The site on this KOW domain-containing protein from Bacteroidales poses a mixed chemical problem. Its strands expose aromatic rings and backbone beside lysine and arginine, while one neighboring loop is acidic and another largely nonpolar. An antibody Fv has to accommodate all of these together.

Target sequence: MATAKFKTNDRVTIVSNSLQPQYKGKVGKIKKVYASFSDNDAEEREFFYRVEVDNTVLKGIACDSDLQPA

Starting Fv: VH: EVQLLESGGGVVQPGGSLRLSCAASGFTFSSSNMNWVRQAPGRGLEWVSAIYSDDGSTYYADSVKGRFTISRDNSKNTLYLQMNSLRAEDTAVYYCAKETVLTSGDGYLSFYSYWGQGTLVTVSS VL: DIVMTQSPLSLPVTPGEPASISCRSSQSLENDDGVAQLDWYLQKPGQSPQLLIYLAYRLASGVPDRFSGSGSGTDFTLKISRVEAEDVGVYYCMQSIQRPPTFGQGTRLEIK

Modelled complex:
Amino acid sequence: MATAKFKTNDRVTIVSNSLQPQYKGKVGKIKKVYASFSDNDAEEREFFYRVEVDNTVLKGIACDSDLQPA
Amino acid sequence: EVQLLESGGGVVQPGGSLRLSCAASGFTFSSSNMNWVRQAPGRGLEWVSAIYSDDGSTYYADSVKGRFTISRDNSKNTLYLQMNSLRAEDTAVYYCAKETVLTSGDGYLSFYSYWGQGTLVTVSS
Amino acid sequence: DIVMTQSPLSLPVTPGEPASISCRSSQSLENDDGVAQLDWYLQKPGQSPQLLIYLAYRLASGVPDRFSGSGSGTDFTLKISRVEAEDVGVYYCMQSIQRPPTFGQGTRLEIK
Repeated sequence: MATAKFKTNDRVTIVSNSLQPQYKGKVGKIKKVYASFSDNDAEEREFFYRVEVDNTVLKGIACDSDLQPA
Repeated sequence: EVQLLESGGGVVQPGGSLRLSCAASGFTFSSSNMNWVRQAPGRGLEWVSAIYSDDGSTYYADSVKGRFTISRDNSKNTLYLQMNSLRAEDTAVYYCAKETVLTSGDGYLSFYSYWGQGTLVTVSS
Repeated sequence: DIVMTQSPLSLPVTPGEPASISCRSSQSLENDDGVAQLDWYLQKPGQSPQLLIYLAYRLASGVPDRFSGSGSGTDFTLKISRVEAEDVGVYYCMQSIQRPPTFGQGTRLEIK
């Protein structure tokens, strides 16, 4: 069973955010982790994140490819 | 791949009954929240009913409460809608829809990720 | 019930031009975490609805990146940067923040 790439309070760099592109390249912190089951395989998980930059929680949710370790 | 296939629609007189089925494949049906959504001819979408996988709770739109019953048979991967006391305003294409659910410890988000092709119910005297 | 109001209801567009559809709700669609529970569906002629955008911003699998969602609170927008013929259909917004989930009345996008 896959585990989340990031956990709450991890520091991350924003690789992409097409909605709020001003945050690209900024370092943020994981605030909350959401998990879903894959439609094709109930044992597979996908993970999504709420990210905070400078005490502002960014809009929407990020996926793994939107972020990288800081 | 996720597939949803509705059946059981037809023409019925007011006061009549129909039972709709939605055959599901390509995902773990027993752990999925399922919904019925309808669309009257030439009209918009209206949520009808939901059944939750975790506790089996059922919910209904006020317009159908007391007349419609949602149920599921996990051994057959099939969702049902029993429709009784049908009225002209129930005429619609009925879709089943699968939720994708995102959970956190205390958080819950969902959306209708897959829809069936629909089955037409016509209530006509 | 939360009322969802779309504008325009009819949207004729010349191919290659942008399109914008508004969805307004009678109360905030943001949950306790600040996530907007607002989704967009497209119903192409003769087809069932399909998920286009979920949670206001994220594109569903297979949806081209000329589609985008924006907005917060009670005011949301779907944009198509360059309309193509395959985009014809009726667009619906839907809220799932509270039961019953409710849909906007739909926006019919047509090629003129």

Numbering is sequential along the target, the heavy chain (HC) and the light chain (LC). All structures and changes in binding were computed, and none was checked by experiment. Each step edited the template, the best design up to that point.

## Step 1: CDR-H3

HC T100S with HC D106Y was predicted to bind more weakly. T100 had only grazed target S36 and D39, whereas D106 had formed a salt bridge with target K32. The variant could not be placed reliably, leaving the cause uncertain.

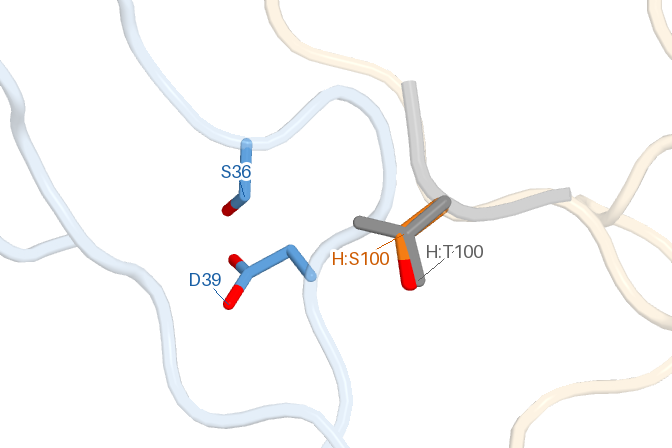
HC T100S near target S36 and D39, with the old side chain gray, the new one orange and target residues blue. Each close-up shows one of several predicted models, with close polar atoms joined by dashes; the description keeps to bonds found in a majority of the models.

## Step 2: CDR-L2

LC L55I with LC Y57R was computed to be strongly unfavorable. L55 had brushed target I61, and Y57 had rested against target L19 and G60. No dependable structure emerged, but a charge may suit that nonpolar patch poorly.

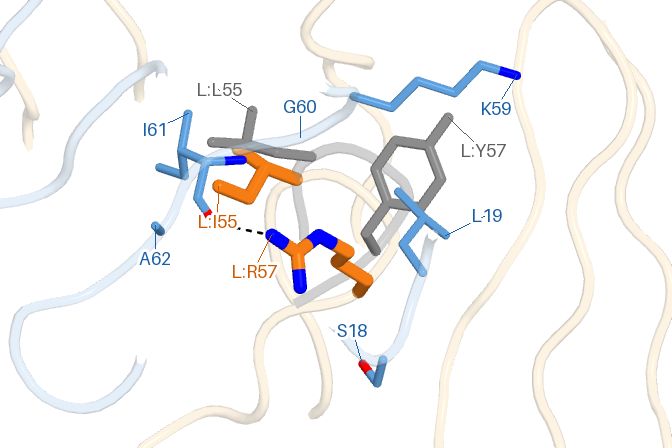
LC Y57R and L55I beside target L19, G60 and I61.

## Step 3: CDR-H3 and CDR-L1

The calculation disfavored HC S104N with LC D33S. S104 had touched target K32 and Y34 and hydrogen-bonded to the target V33 backbone. D33 had paired with K32 and bonded to Y34 and target R50. The new geometry was uncertain, though serine cannot supply aspartate's charge.

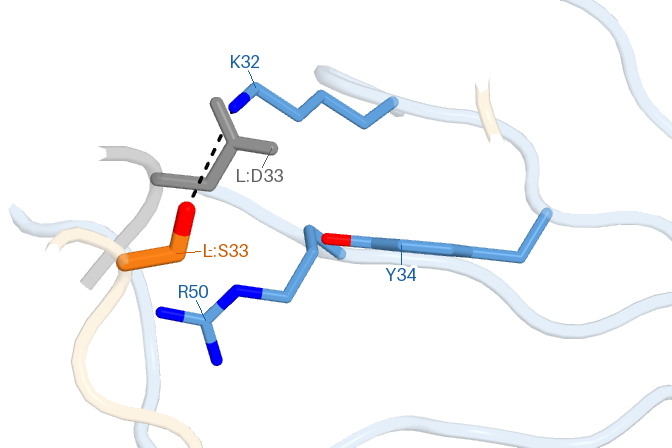
LC D33S with target K32, Y34 and R50.

## Step 4: CDR-H1 and CDR-L1

HC G26S with LC G34K left predicted binding essentially unchanged. Position 26 lost its faint contact with target D39 and N40, lysine skimmed target R50 as glycine had, and HC L102 slipped off target S36. Both edited positions seemed peripheral.

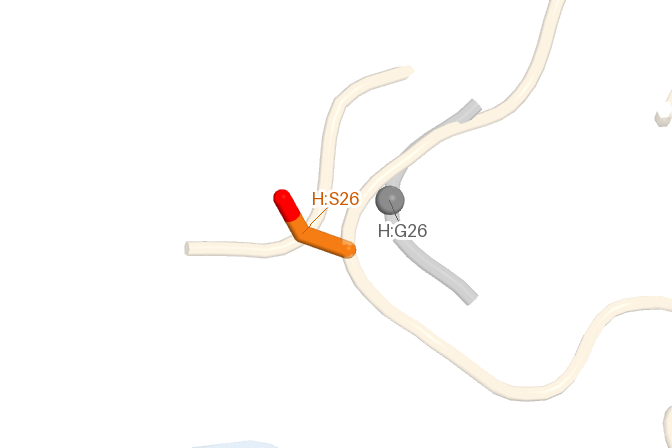
HC G26S, with no target residue close enough to draw.

## Step 5: CDR-L1 and CDR-L2

LC G34A with LC Y57F was computed to be neutral. Alanine gained a backbone hydrogen bond to target R50. Phenylalanine kept tyrosine's contacts with target L19 and G60, suggesting that the hydroxyl was dispensable.

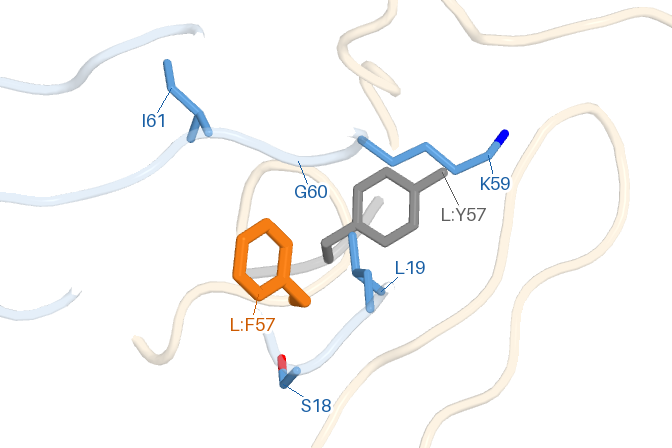
LC Y57F against target L19 and G60.

## Step 6: CDR-H1 and CDR-H3

The calculation was indifferent to HC G26H with HC L102I. Histidine stayed at the fringe of target D39 and N40. Isoleucine, as greasy as leucine, covered the same target Y34, S36 and F48.

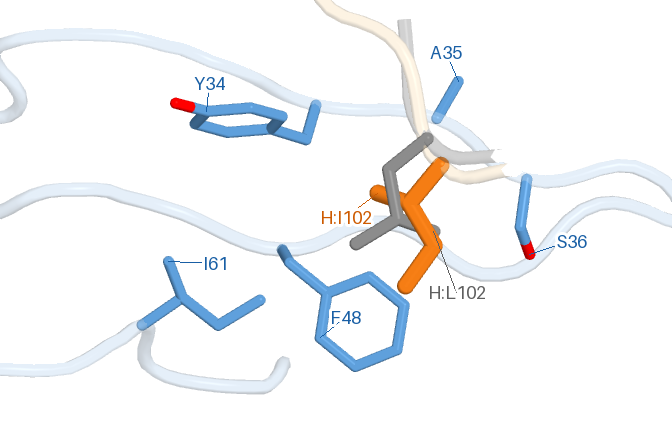
HC L102I with target Y34, S36 and F48.

## Step 7: CDR-H3 and CDR-L2

HC L102Q with LC Y57E was expected to give a weaker binder. Its placement was unresolved. Polar groups had replaced both the leucine on target Y34 and F48 and the ring on target L19, probably sacrificing hydrophobic contact.

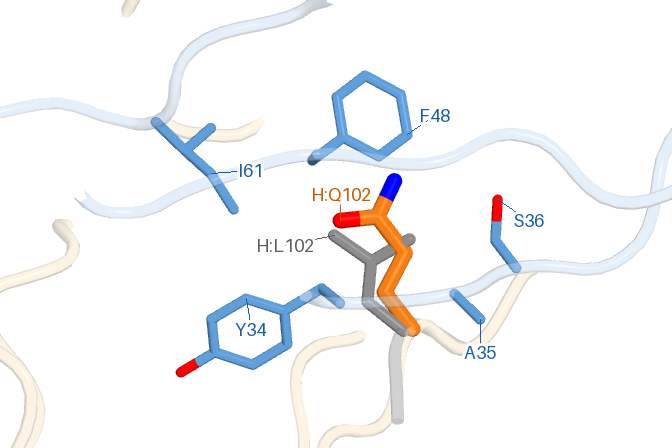
HC L102Q near target Y34 and F48.

## Step 8: CDR-H3

HC V101T made no appreciable difference to predicted binding. Threonine resembles valine in shape and, like it, only brushed target A35 and S36. The template remained the starting design.

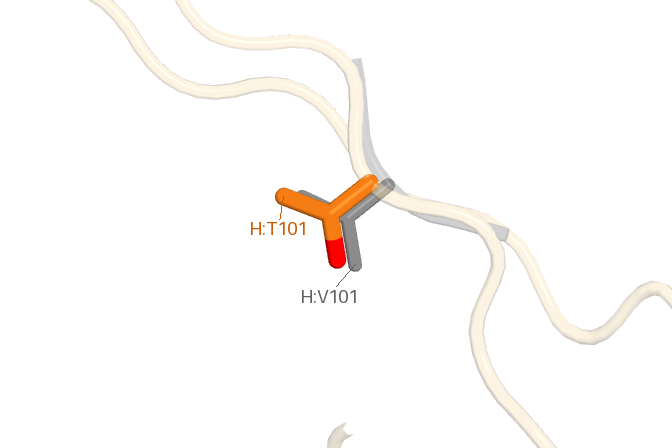
HC V101T, with no target residue in drawing range.

## Step 9: CDR-H3 and CDR-L1

HC L109I with LC V35T was computed to be unfavorable. L109 had leaned on target Y34, and V35 on target R50. Altered branching or added polarity might have disturbed these fits, but no trustworthy model was available to tell.

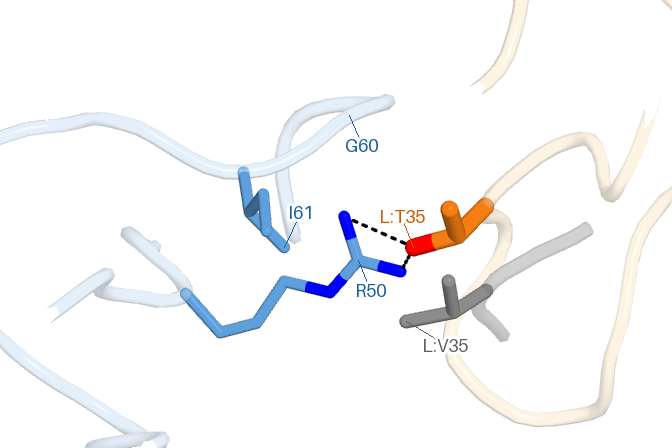
LC V35T near target R50, G60 and I61.

## Step 10: CDR-L1 and CDR-L2

Weaker binding was predicted for LC N31W with LC R58Y. Position 31 had no lasting contact either way. Tyrosine kept arginine's hydrogen bond to the target I61 backbone and touched target G60, but lost target C63 and the salt bridge to target D66, a plausible cost.

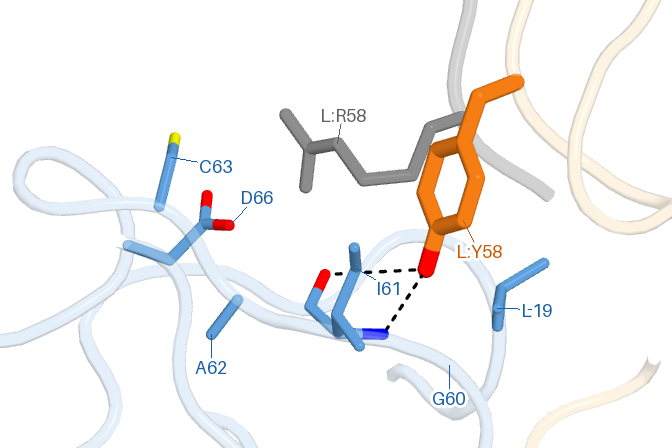
LC R58Y with target I61, C63 and D66.

## Step 11: CDR-H1 and CDR-H3

HC F27S with HC L102I was expected to bind about as well as the template. Serine, like phenylalanine, hardly reached target D39, and isoleucine again preserved the contacts with target Y34, S36 and F48.

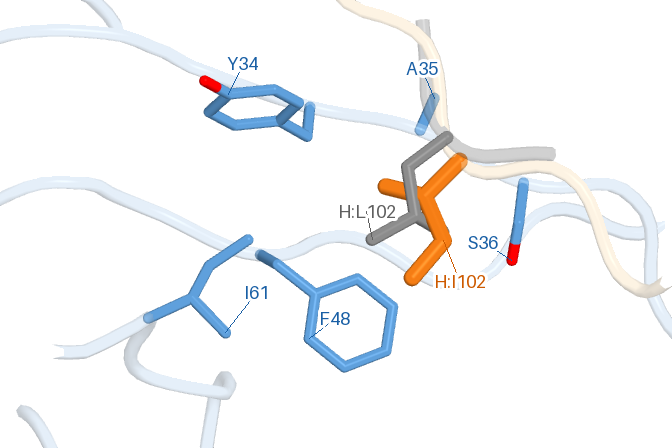
HC L102I against target Y34, S36 and F48.

## Step 12: CDR-H1 and CDR-H3

HC S32H with HC G107S was predicted to bind more tightly and became the template. Histidine reached lightly toward target F37, S38 and D39, where serine had made no stable contact. S107 turned glycine's glancing approach into a hydrogen bond with target K32 and packing against target Y34. HC D106 lost its salt bridge to K32, so that pairing was apparently replaceable.

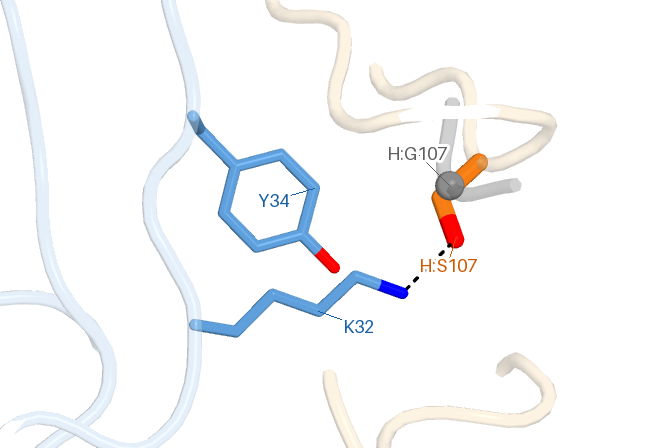
HC G107S with target K32 and Y34.

## Step 13: CDR-L2

LC R58W alone was disfavored by the calculation. Tryptophan lay across target G60, I61 and A62, but gave up the I61 backbone bond, the C63 contact and the D66 salt bridge. As with tyrosine, aromatic surface seemed a poor substitute for arginine's charge and reach.

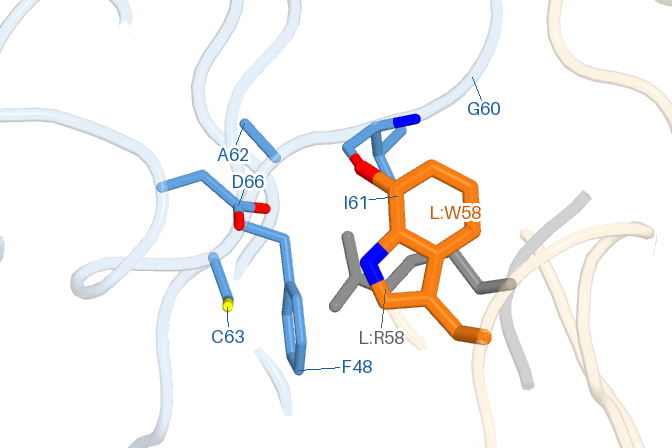
LC R58W near target I61, A62 and D66.

## Step 14: CDR-H3

HC L102S with HC S104D was expected to be a weaker binder. Serine scarcely reached target Y34 and F48, which leucine had covered. Aspartate gained a salt bridge to target K32 but lost the target V33 backbone bond. HC S107 also released K32, while LC L55 and Y57 lost target I61 and K59, respectively. The new ion pair apparently could not repay these losses.

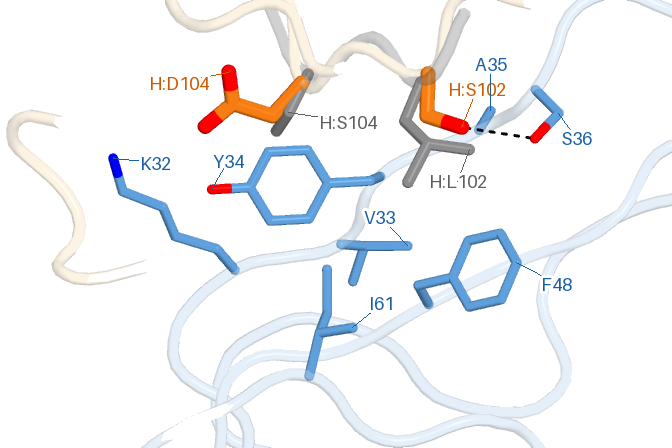
HC L102S and S104D with target K32, V33, Y34 and F48.

## Step 15: CDR-H3

HC T100Y was computed to be favorable and was carried forward. Where threonine had grazed target S36 and D39, tyrosine lay against S36 and hydrogen-bonded to it and to target E46. LC R58 gained contact with target F48, while HC F27 left D39. A long ring with a polar tip probably bridged a gap that threonine could not.

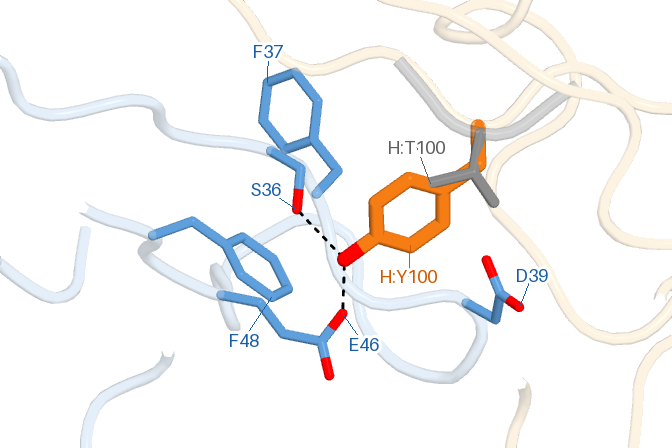
HC T100Y with target S36, D39 and E46.

## Step 16: CDR-H3 and CDR-L1

The calculation disfavored HC Y112L with LC G34I. Position 112 had no persistent target contact before or after, and isoleucine only skimmed target R50, as glycine had, and G60. LC Y57 gained a bond to the target I61 backbone as LC R58 lost its packing there. These small shifts did not clearly explain the result.

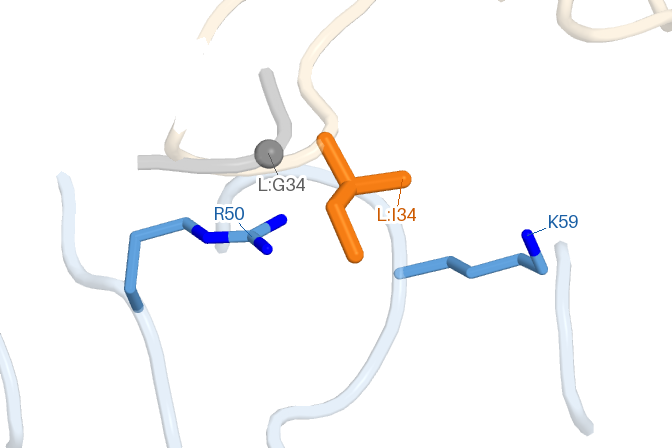
LC G34I near target R50 and K59.

## Step 17: CDR-H1 and CDR-H3

Tighter binding was predicted for HC S31N with HC V101T, and both entered the template. Asparagine settled against target F37, where serine had lacked a steady partner. T101 turned a faint contact into a backbone hydrogen bond to target S36. V101T alone had been neutral on an earlier template, so the gain may reflect N31, the changed surroundings or both.

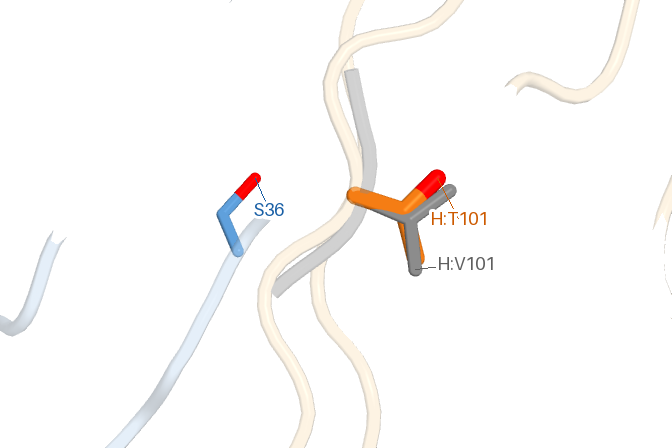
HC V101T beside target S36.

## Step 18: CDR-H3 and CDR-L1

HC Y100N with LC D33Q was predicted to bind far more weakly. Asparagine bonded to target D39 but lost tyrosine's bond to target E46 and its packing from target S36 to F48. Glutamine kept only the backbone bond to target R50, abandoning target K32 and Y34, and LC L55 left target I61. Both edited positions probably contributed.

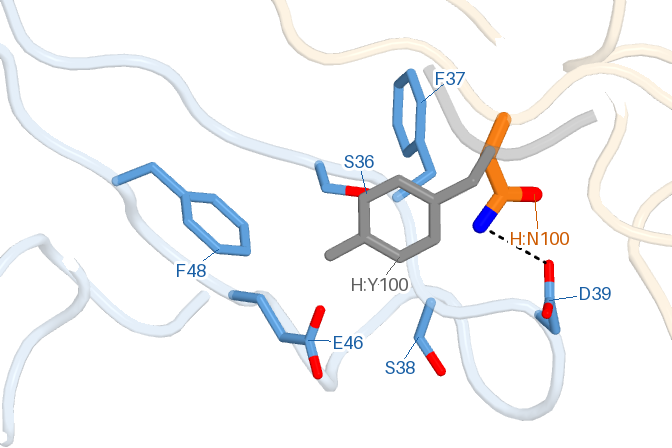
HC Y100N with target S36, D39, E46 and F48.

## What the target wants

The best design came from step 17 and carried HC S31N, S32H, T100Y, V101T and G107S. It was predicted to bind far more tightly than the start, with moderate confidence in the modelled interface.

Final Fv: VH: EVQLLESGGGVVQPGGSLRLSCAASGFTFSNHNMNWVRQAPGRGLEWVSAIYSDDGSTYYADSVKGRFTISRDNSKNTLYLQMNSLRAEDTAVYYCAKEYTLTSGDSYLSFYSYWGQGTLVTVSS VL: DIVMTQSPLSLPVTPGEPASISCRSSQSLENDDGVAQLDWYLQKPGQSPQLLIYLAYRLASGVPDRFSGSGSGTDFTLKISRVEAEDVGVYYCMQSIQRPPTFGQGTRLEIK

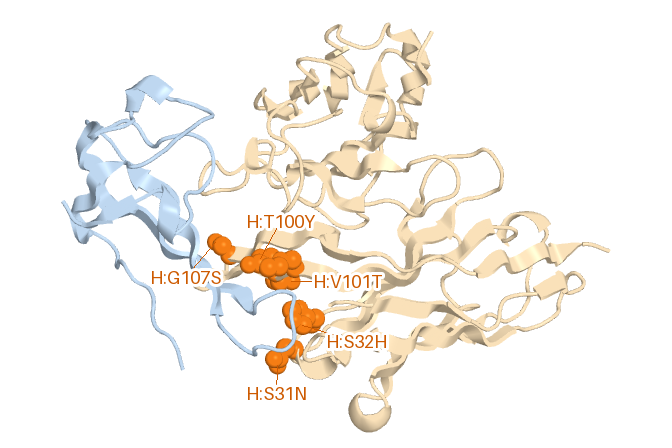
The final complex, target pale blue and binder pale orange, with side chains that differ from the start as orange spheres.

The predictions favor a CDR-H3 that follows the target strand from K32 to S36, with backbone bonds from HC T101 and T103, small polar side chains at HC 104 and 107, leucine or isoleucine at HC 102 over target Y34 and F48, and tyrosine at HC 100 reaching target E46. HC N31 and H32 extend the contact to target F37 and S38.

Around this core, the models favor keeping complementary charges: LC D33 at target K32, LC R58 at target D66, and the untested HC K98 at target D39. LC 57 suits an aromatic ring beside target L19. The changes to avoid are polar replacements at HC 102, charges at LC 57, aromatics at LC 58 and loss of the acid at LC 33, although most of these were tested only alongside another edit.